The target is a DUF4214 domain-containing protein from Oxalobacteraceae.

Target sequence: MSSTTFEIEKLYIEFFNRPADAGGLQFYVNAVNNGATITQVAHAMENSAEYKANFTTQWSTGVDSSVDHAFMNMFDHHASMQELNVWGYKFMDALVNHTPTSDVIMQIADAATGADLQHLMQKVTNALPVQLVGVQSHEVHDVAIA

Starting minibinder sequence: DEEIARFALGFILRRVEQSPDHSEESVRALIAKGERILRYLEEYDRRNPGFLPEQIGMEPRPDMSYEEFVRAFVRQAIARARA

Folding the sequences together gives this model.
């Protein structure tokens, strides 16, 4: 399957901690095929009610809760104090400069290394749709028995 | 704008609370790292008088320079963290 599908599922994990539904996946794959960038897709997702529910903060929860939510989505662990400081300042800078907070969340994903990177990639791989015909290595294994 | 101002204030106050000694030196270092955030707060409070007085008890002082604003903010942030 195309790298476009992988990148869109990665955004769903980053922002929503779930696989894309079939309709959403088809919509955004078509948008990219028609010239949208992955960044433009992310900015569109930022406008969704679901993104706002995950990353719009209240006074009592603050920006640190938004950064921690991103870490839980991607890595299934809480952000450390050092990670909250690095990414909290970047998230606040985005808010005060009126730039997309989804850019900061994508930067957290892009900065991942080691176990965090491996965990994120596994979550995205697990979110990919199952394709009985298009998965050549799996299909060759199963069919060769006949 | 008010939502962003509340987030900015909470972010800075939380960093002050978490500082190791609540000293003026330590808090000023945090404020310097967050200068853009603090300038946003200063401008917001100027446009919306009463915001910082209500939120942290800072006395209203029209026509403060940025440096005077920082000094007043640091004093209130330390007092709040020690309470």
């Amino acid at each position: 399957m195309s790298s476009t599908t992988f990148e869109i599922e990665k955004l769903y994990i980053e922002f929503f901690n779930r696989p894309a539904d079939a309709g959403g996946l088809q919509f955004y794959v078509n948008a990219v095929n028609n010239g949208a960038t992955i960044t433009q897709v992310a900015h569109a997702m930022e406008n969704s009610a679901e993104y706002k529910a995950n990353f719009t903060t209240q006074w009592s929860t603050g920006v640190d809760s938004s950064v921690d939510h991103a870490f839980m989505n991607m890595f299934d662990h809480h952000a450390s104090m050092q990670e909250l400081n690095v990414w909290g300042y970047k998230f606040m800078d985005a808010l005060v400069n009126h730039t997309p907070t989804s850019d900061v969340i994508m930067q957290i994903a892009d900065a991942a290394t080691g176990a965090d990177l491996q965990h994120l990639m596994q979550k995205v791989t697990n979110a990919l749709p199952v394709q009985l015909v298009g998965v050549q290595s799996h299909e060759v294994h199963d069919v060769a028995i006949a | 704008d008010e939502e962003i101002a509340r987030f900015a204030l909470g972010f800075i106050l939380r960093r002050v609370e978490q500082s190791p000694d609540h000293s003026e030196e330590s808090v000023r270092a945090l404020i310097a790292k967050g200068e853009r955030i603090l300038r946003y707060l200063e401008e917001y409070d100027r446009r919306n008088p009463g915001f910082l007085p209500e939120q942290i008890g800072m006395e209203p002082r029209p026509d403060m320079s940025y440096e005077e604003f920082v000094r007043a903010f640091v004093r209130q942030a330390i007092a709040r963290a020690r309470a």

All structures and binding outcomes described here are computed predictions, not measurements.

## Round 1: A8S + L30V

As a result of A8S + L30V, predicted affinity falls, and the starting design remains the running best. Binder A8, in the first helix, rests against target M92, whereas serine only grazes M92 and V96. Position 30, in the second helix, brushes target Y89 with either side chain. A hydroxyl may suit the nonpolar M92 surface poorly, but the two substitutions cannot be judged separately.

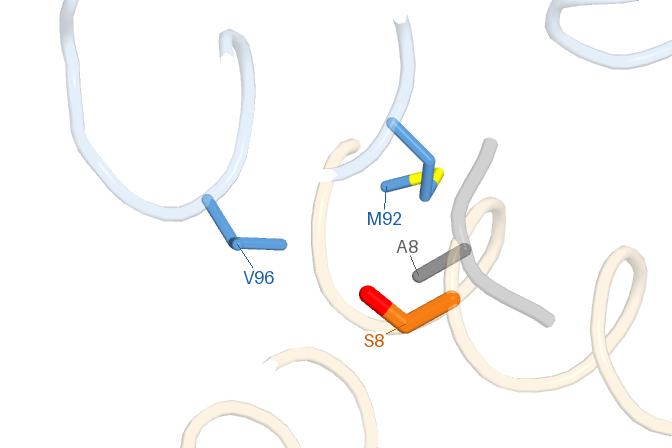
A8S beside target M92 and V96, with the old side chain gray, the new one orange and target residues blue. Each close-up shows one of several predicted models, with close polar atoms joined by dashes; the text follows the consensus of the predictions, so the two can differ.

## Round 2: K33F

K33F is predicted to be strongly affinity-reducing and is discarded. Binder K33 lies against target Y89, but with phenylalanine there is no reliable model of the complex. A rigid ring may fit badly where a flexible, charged chain lay.

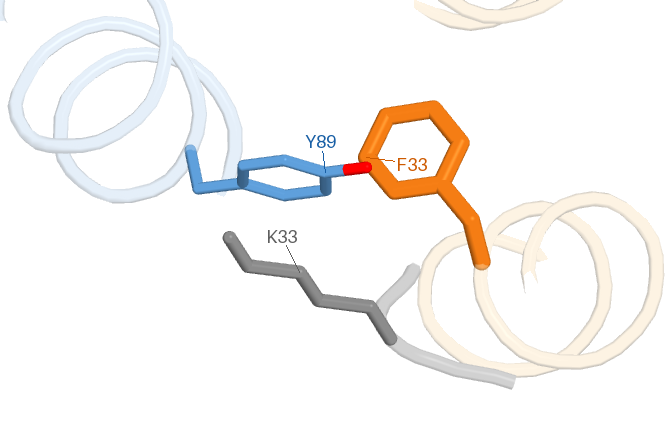
K33F near target Y89, overlaid on the earlier design's pose.

## Round 3: A8D

Following A8D, the binder is expected to bind far more weakly, so alanine stays. The variant cannot be placed confidently on the target. Aspartate probably brings a poorly solvated charge to the spot where a methyl group meets target M92.

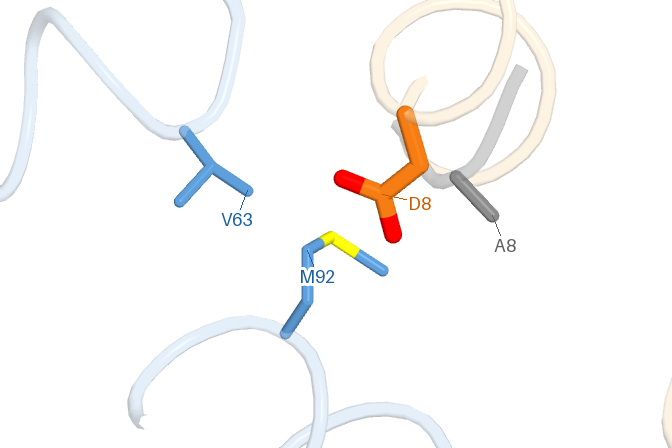
A8D superimposed on the earlier pose, with target V63 and M92.

## Round 4: Y40N

Y40N costs a great deal of predicted affinity and is dropped. Binder Y40, in the second helix, leans on target V96, and the variant has no dependable bound arrangement. Asparagine is likely too short and polar to cover the valine.

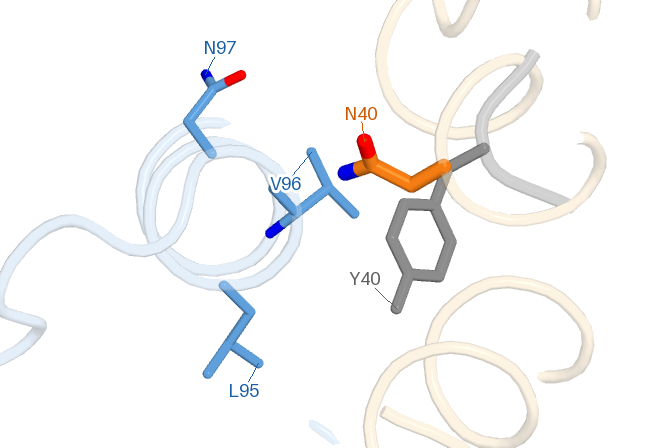
Y40N laid onto the earlier pose, near target L95, V96 and N97.

## Round 5: F11L

The prediction classes F11L as strongly affinity-reducing, and F11 is retained. This first-helix ring sits against target V63, G88, Y89 and M92; with leucine, the binder's placement becomes uncertain. Because glycine leaves room on a helix surface, a broad, flat ring may fit over G88 in a way that leucine cannot.

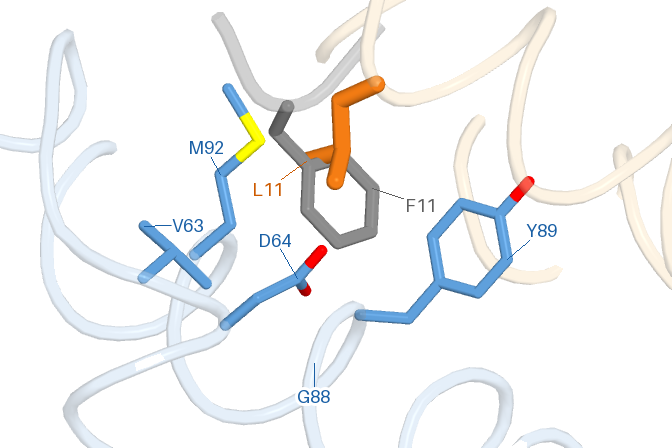
F11L among target V63, D64, G88, Y89 and M92.

## Round 6: F7T + R15Y

After F7T + R15Y, modelled binding is much weaker, and neither substitution is kept. Threonine preserves the contact of binder F7 with target M92. Binder R15 forms a salt bridge to target D64 and hydrogen bonds to N85 and the L84 backbone, while tyrosine only lies against N85 and bonds to its backbone.

Elsewhere, binder I4 leaves target L95 and V96, although new hydrogen bonds reach target N85 and Y89. Losing the salt bridge and nonpolar packing plausibly outweighs these gains.

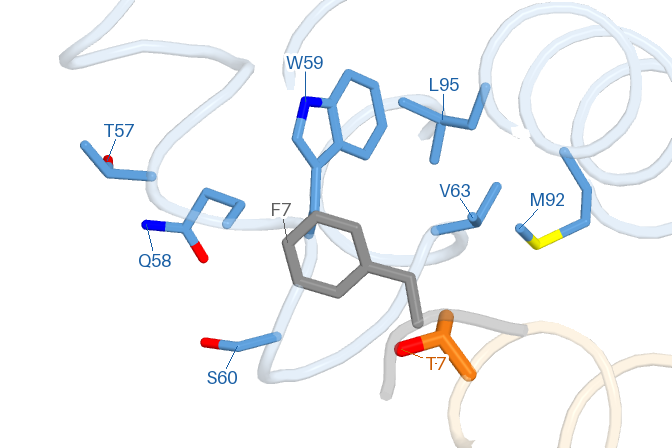
F7T with surrounding target residues, including W59, V63 and M92.

## Round 7: I4F + R6N

As a result of I4F + R6N, predicted affinity is lost, and the pair is set aside. Binder F4 keeps the contacts of I4 with target L95 and V96 and adds W59 and M92. However, binder N6 lacks the contact R6 makes with target W59, and binder R14 loses its salt bridge to target D64. Wider packing at one position need not improve the whole interface.

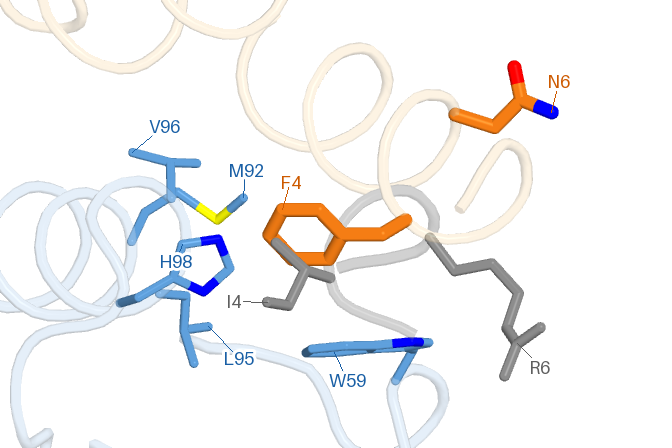
I4F + R6N with target W59, M92, L95, V96 and H98.

## Round 8: E3G + R15I

E3G + R15I is computed to be strongly affinity-reducing and is rejected. Binder E3 only skims target T56, whereas binder R15 engages target D64, L84 and N85. No trustworthy complex emerges for the variant. Isoleucine cannot supply arginine's polar bonds, and glycine may loosen the helix, so either could contribute.

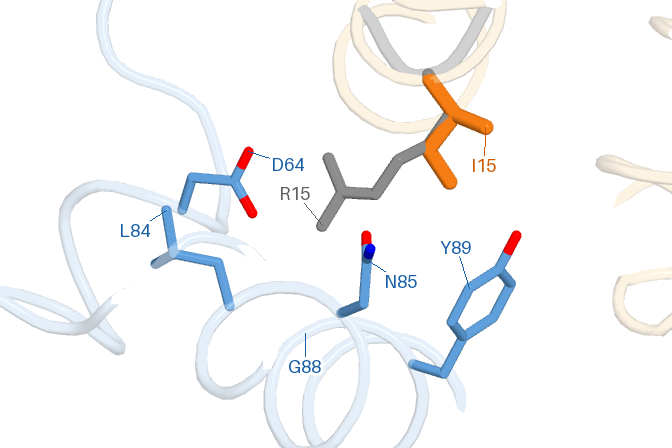
R15I overlaid on the earlier pose, near target D64, L84 and N85.

## Round 9: R14M + K33R

Following R14M + K33R, the binder is predicted to bind about as strongly as before, so the starting design stands. Methionine gives up the salt bridge from binder R14 to target D64, while binder R33 lies on target Y89 as lysine does. The bridge may be dispensable, or R33 may offset its loss.

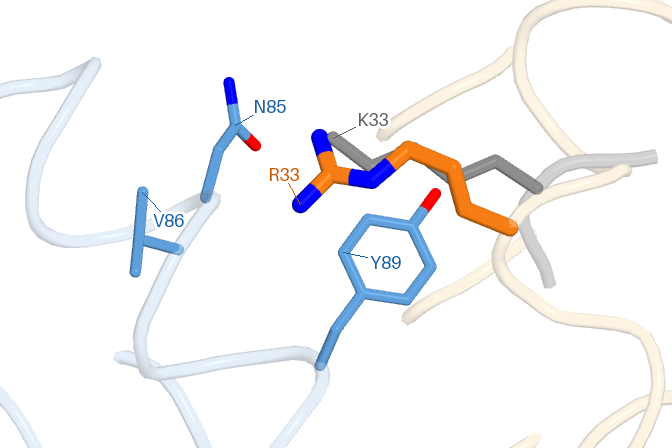
K33R beside target N85, V86 and Y89.

## Round 10: R36Q

With R36Q, predicted affinity is gained, and this variant becomes the running best. Binder R36 rests against target V96 and N97; glutamine instead meets D93 and hydrogen bonds to N97. The backbone of binder L30 also gains a hydrogen bond to target Y89. The shorter amide appears better matched to these polar neighbours and may help seat the second helix.

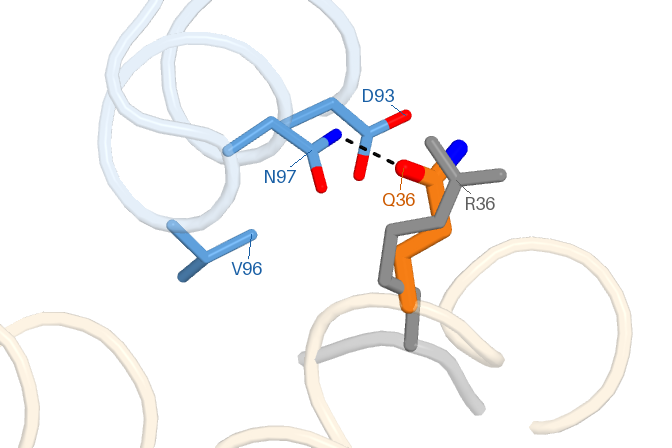
R36Q with target D93, V96 and N97.

## Round 11: A8F + R14Q

A8F + R14Q is strongly affinity-reducing in the prediction, leaving the R36Q design in place. The variant has no reliable docked structure. Phenylalanine may crowd target M92, against which binder A8 fits, and glutamine cannot reproduce binder R14's salt bridge to target D64. Round 9 makes crowding the likelier cause without proving it.

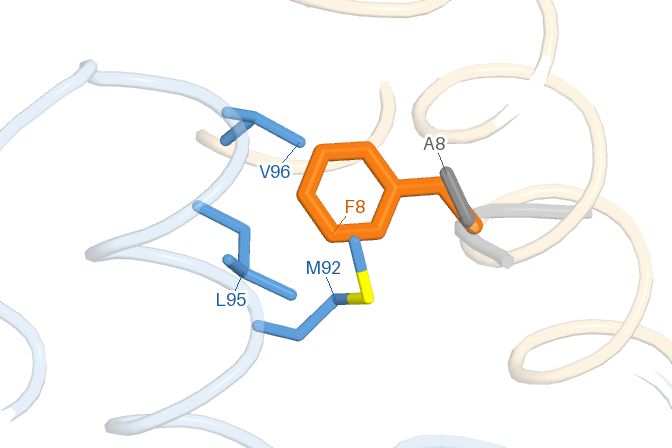
A8F superimposed on the earlier pose, beside target M92, L95 and V96.

## Round 12: Y40F

After Y40F, expected binding is about unchanged, and tyrosine stays. Both rings cover target V96. Together with the large loss for asparagine, this suggests that the ring matters here and its hydroxyl adds little.

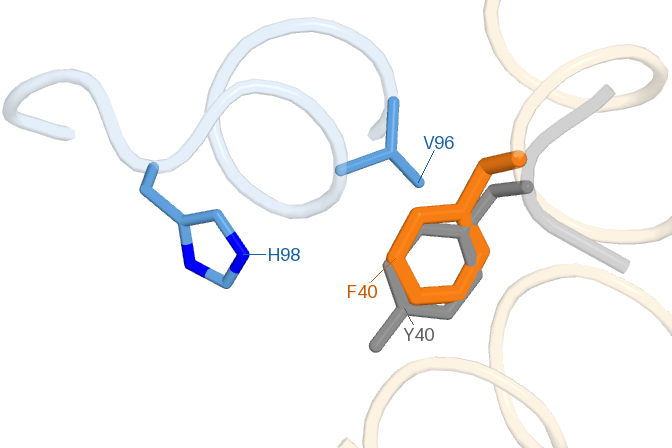
Y40F near target V96 and H98.

## Round 13: F11S

As a result of F11S, predicted affinity drops sharply, and the variant is discarded. In the running best, binder F11 contacts target G88, Y89 and M92; serine leaves the binding arrangement unresolved. As with leucine, the loss points to a need for the ring's size and shape.

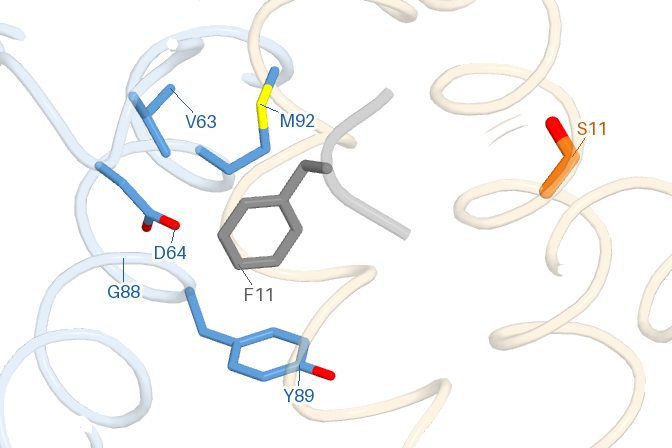
F11S laid onto the earlier pose, facing target G88, Y89 and M92.

## Round 14: F7L

F7L is predicted to be affinity-enhancing and joins R36Q in the running best. Before the substitution, binder F7 touches target T57, Q58, W59 and M92. Leucine retains W59 and M92 and exchanges the others for G62. A smaller nonpolar side chain may nest more comfortably here, unlike at binder position 11.

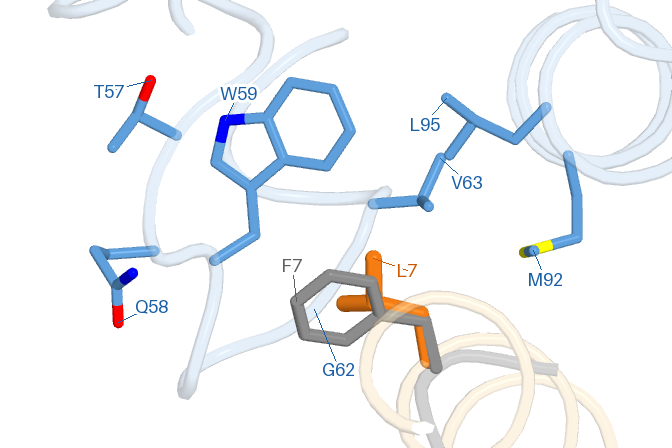
F7L amid target residues including T57, Q58, W59, G62 and M92.

## Round 15: K33I

Following K33I, modelled binding is far weaker, so the running best is unchanged. Isoleucine still meets target Y89. Binder Q36 loses contact with target D93, while the first helix gains contacts with target T57, W59 and S60. These shifts do not readily explain so large a loss, though isoleucine, like phenylalanine earlier, removes a flexible, positive side chain.

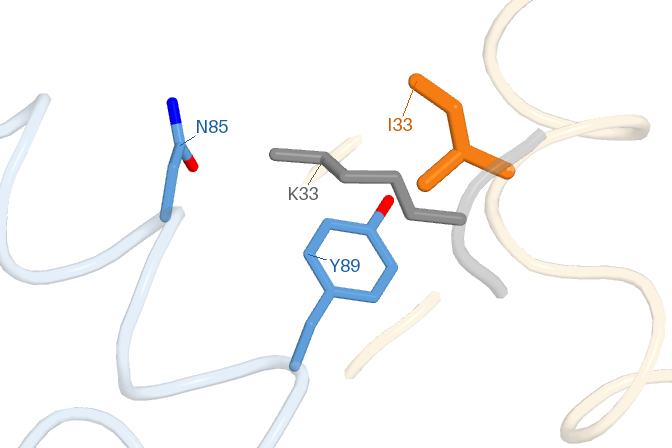
K33I beside target N85 and Y89.

## Round 16: L30I + K33R

L30I + K33R brings a gain in predicted affinity, and both substitutions are carried forward. Binder R33 keeps lysine's contact with target Y89 and adds a salt bridge to D93, despite the nearby positive charge of target K90. Binder I30 only brushes target Y89, without L30's backbone hydrogen bond, and binder Q36 no longer rests on target D93.

The new bridge is a plausible cause. It is absent in round 9, however, so it may depend on L30I or other differences between those designs.

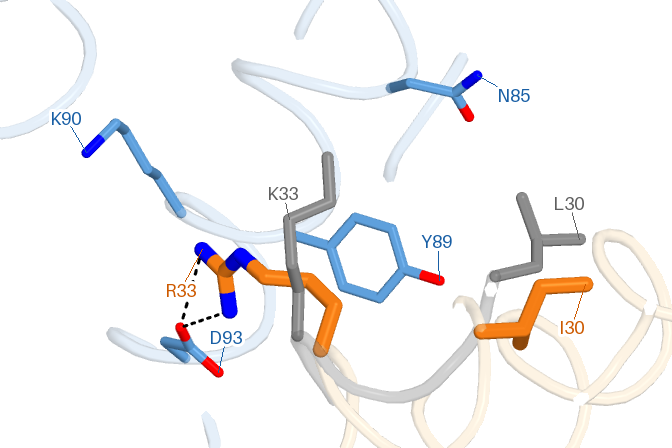
L30I + K33R with target N85, Y89, K90 and D93.

## What the predictions favor

The best design overall carries F7L + L30I + K33R + R36Q. It has a confidently modelled interface and is predicted to bind far more strongly than the start.

Final sequence: DEEIARLALGFILRRVEQSPDHSEESVRAIIARGEQILRYLEEYDRRNPGFLPEQIGMEPRPDMSYEEFVRAFVRQAIARARA

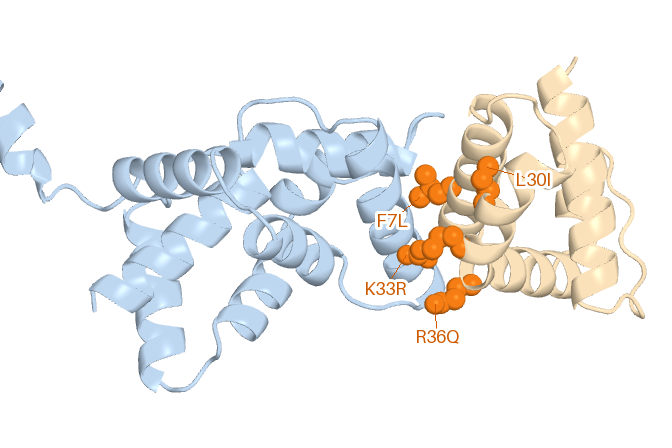
The whole final complex, with the target pale blue, the binder pale orange and side chains that differ from the start as orange spheres.

The predictions favor two binder helices presenting a nonpolar face to target G88, Y89, M92, L95 and V96. On the binder, this means phenylalanine at 11, leucine at 7, a small alanine at 8 and an aromatic ring at 40, supported by I4 and the untested I37.

Around that face, they favor matched polar partners. Binder R15 engages target D64, L84 and N85, with binder R14 apparently less essential. Binder R33, alongside I30, spans target Y89 and D93, and binder Q36 hydrogen bonds to target N97.

They disfavor shrinking binder F11, placing aspartate at 8 or asparagine at 40, and making position 33 hydrophobic. Enlarging A8 to a ring or replacing R15 also looks costly, although that evidence comes only from paired substitutions.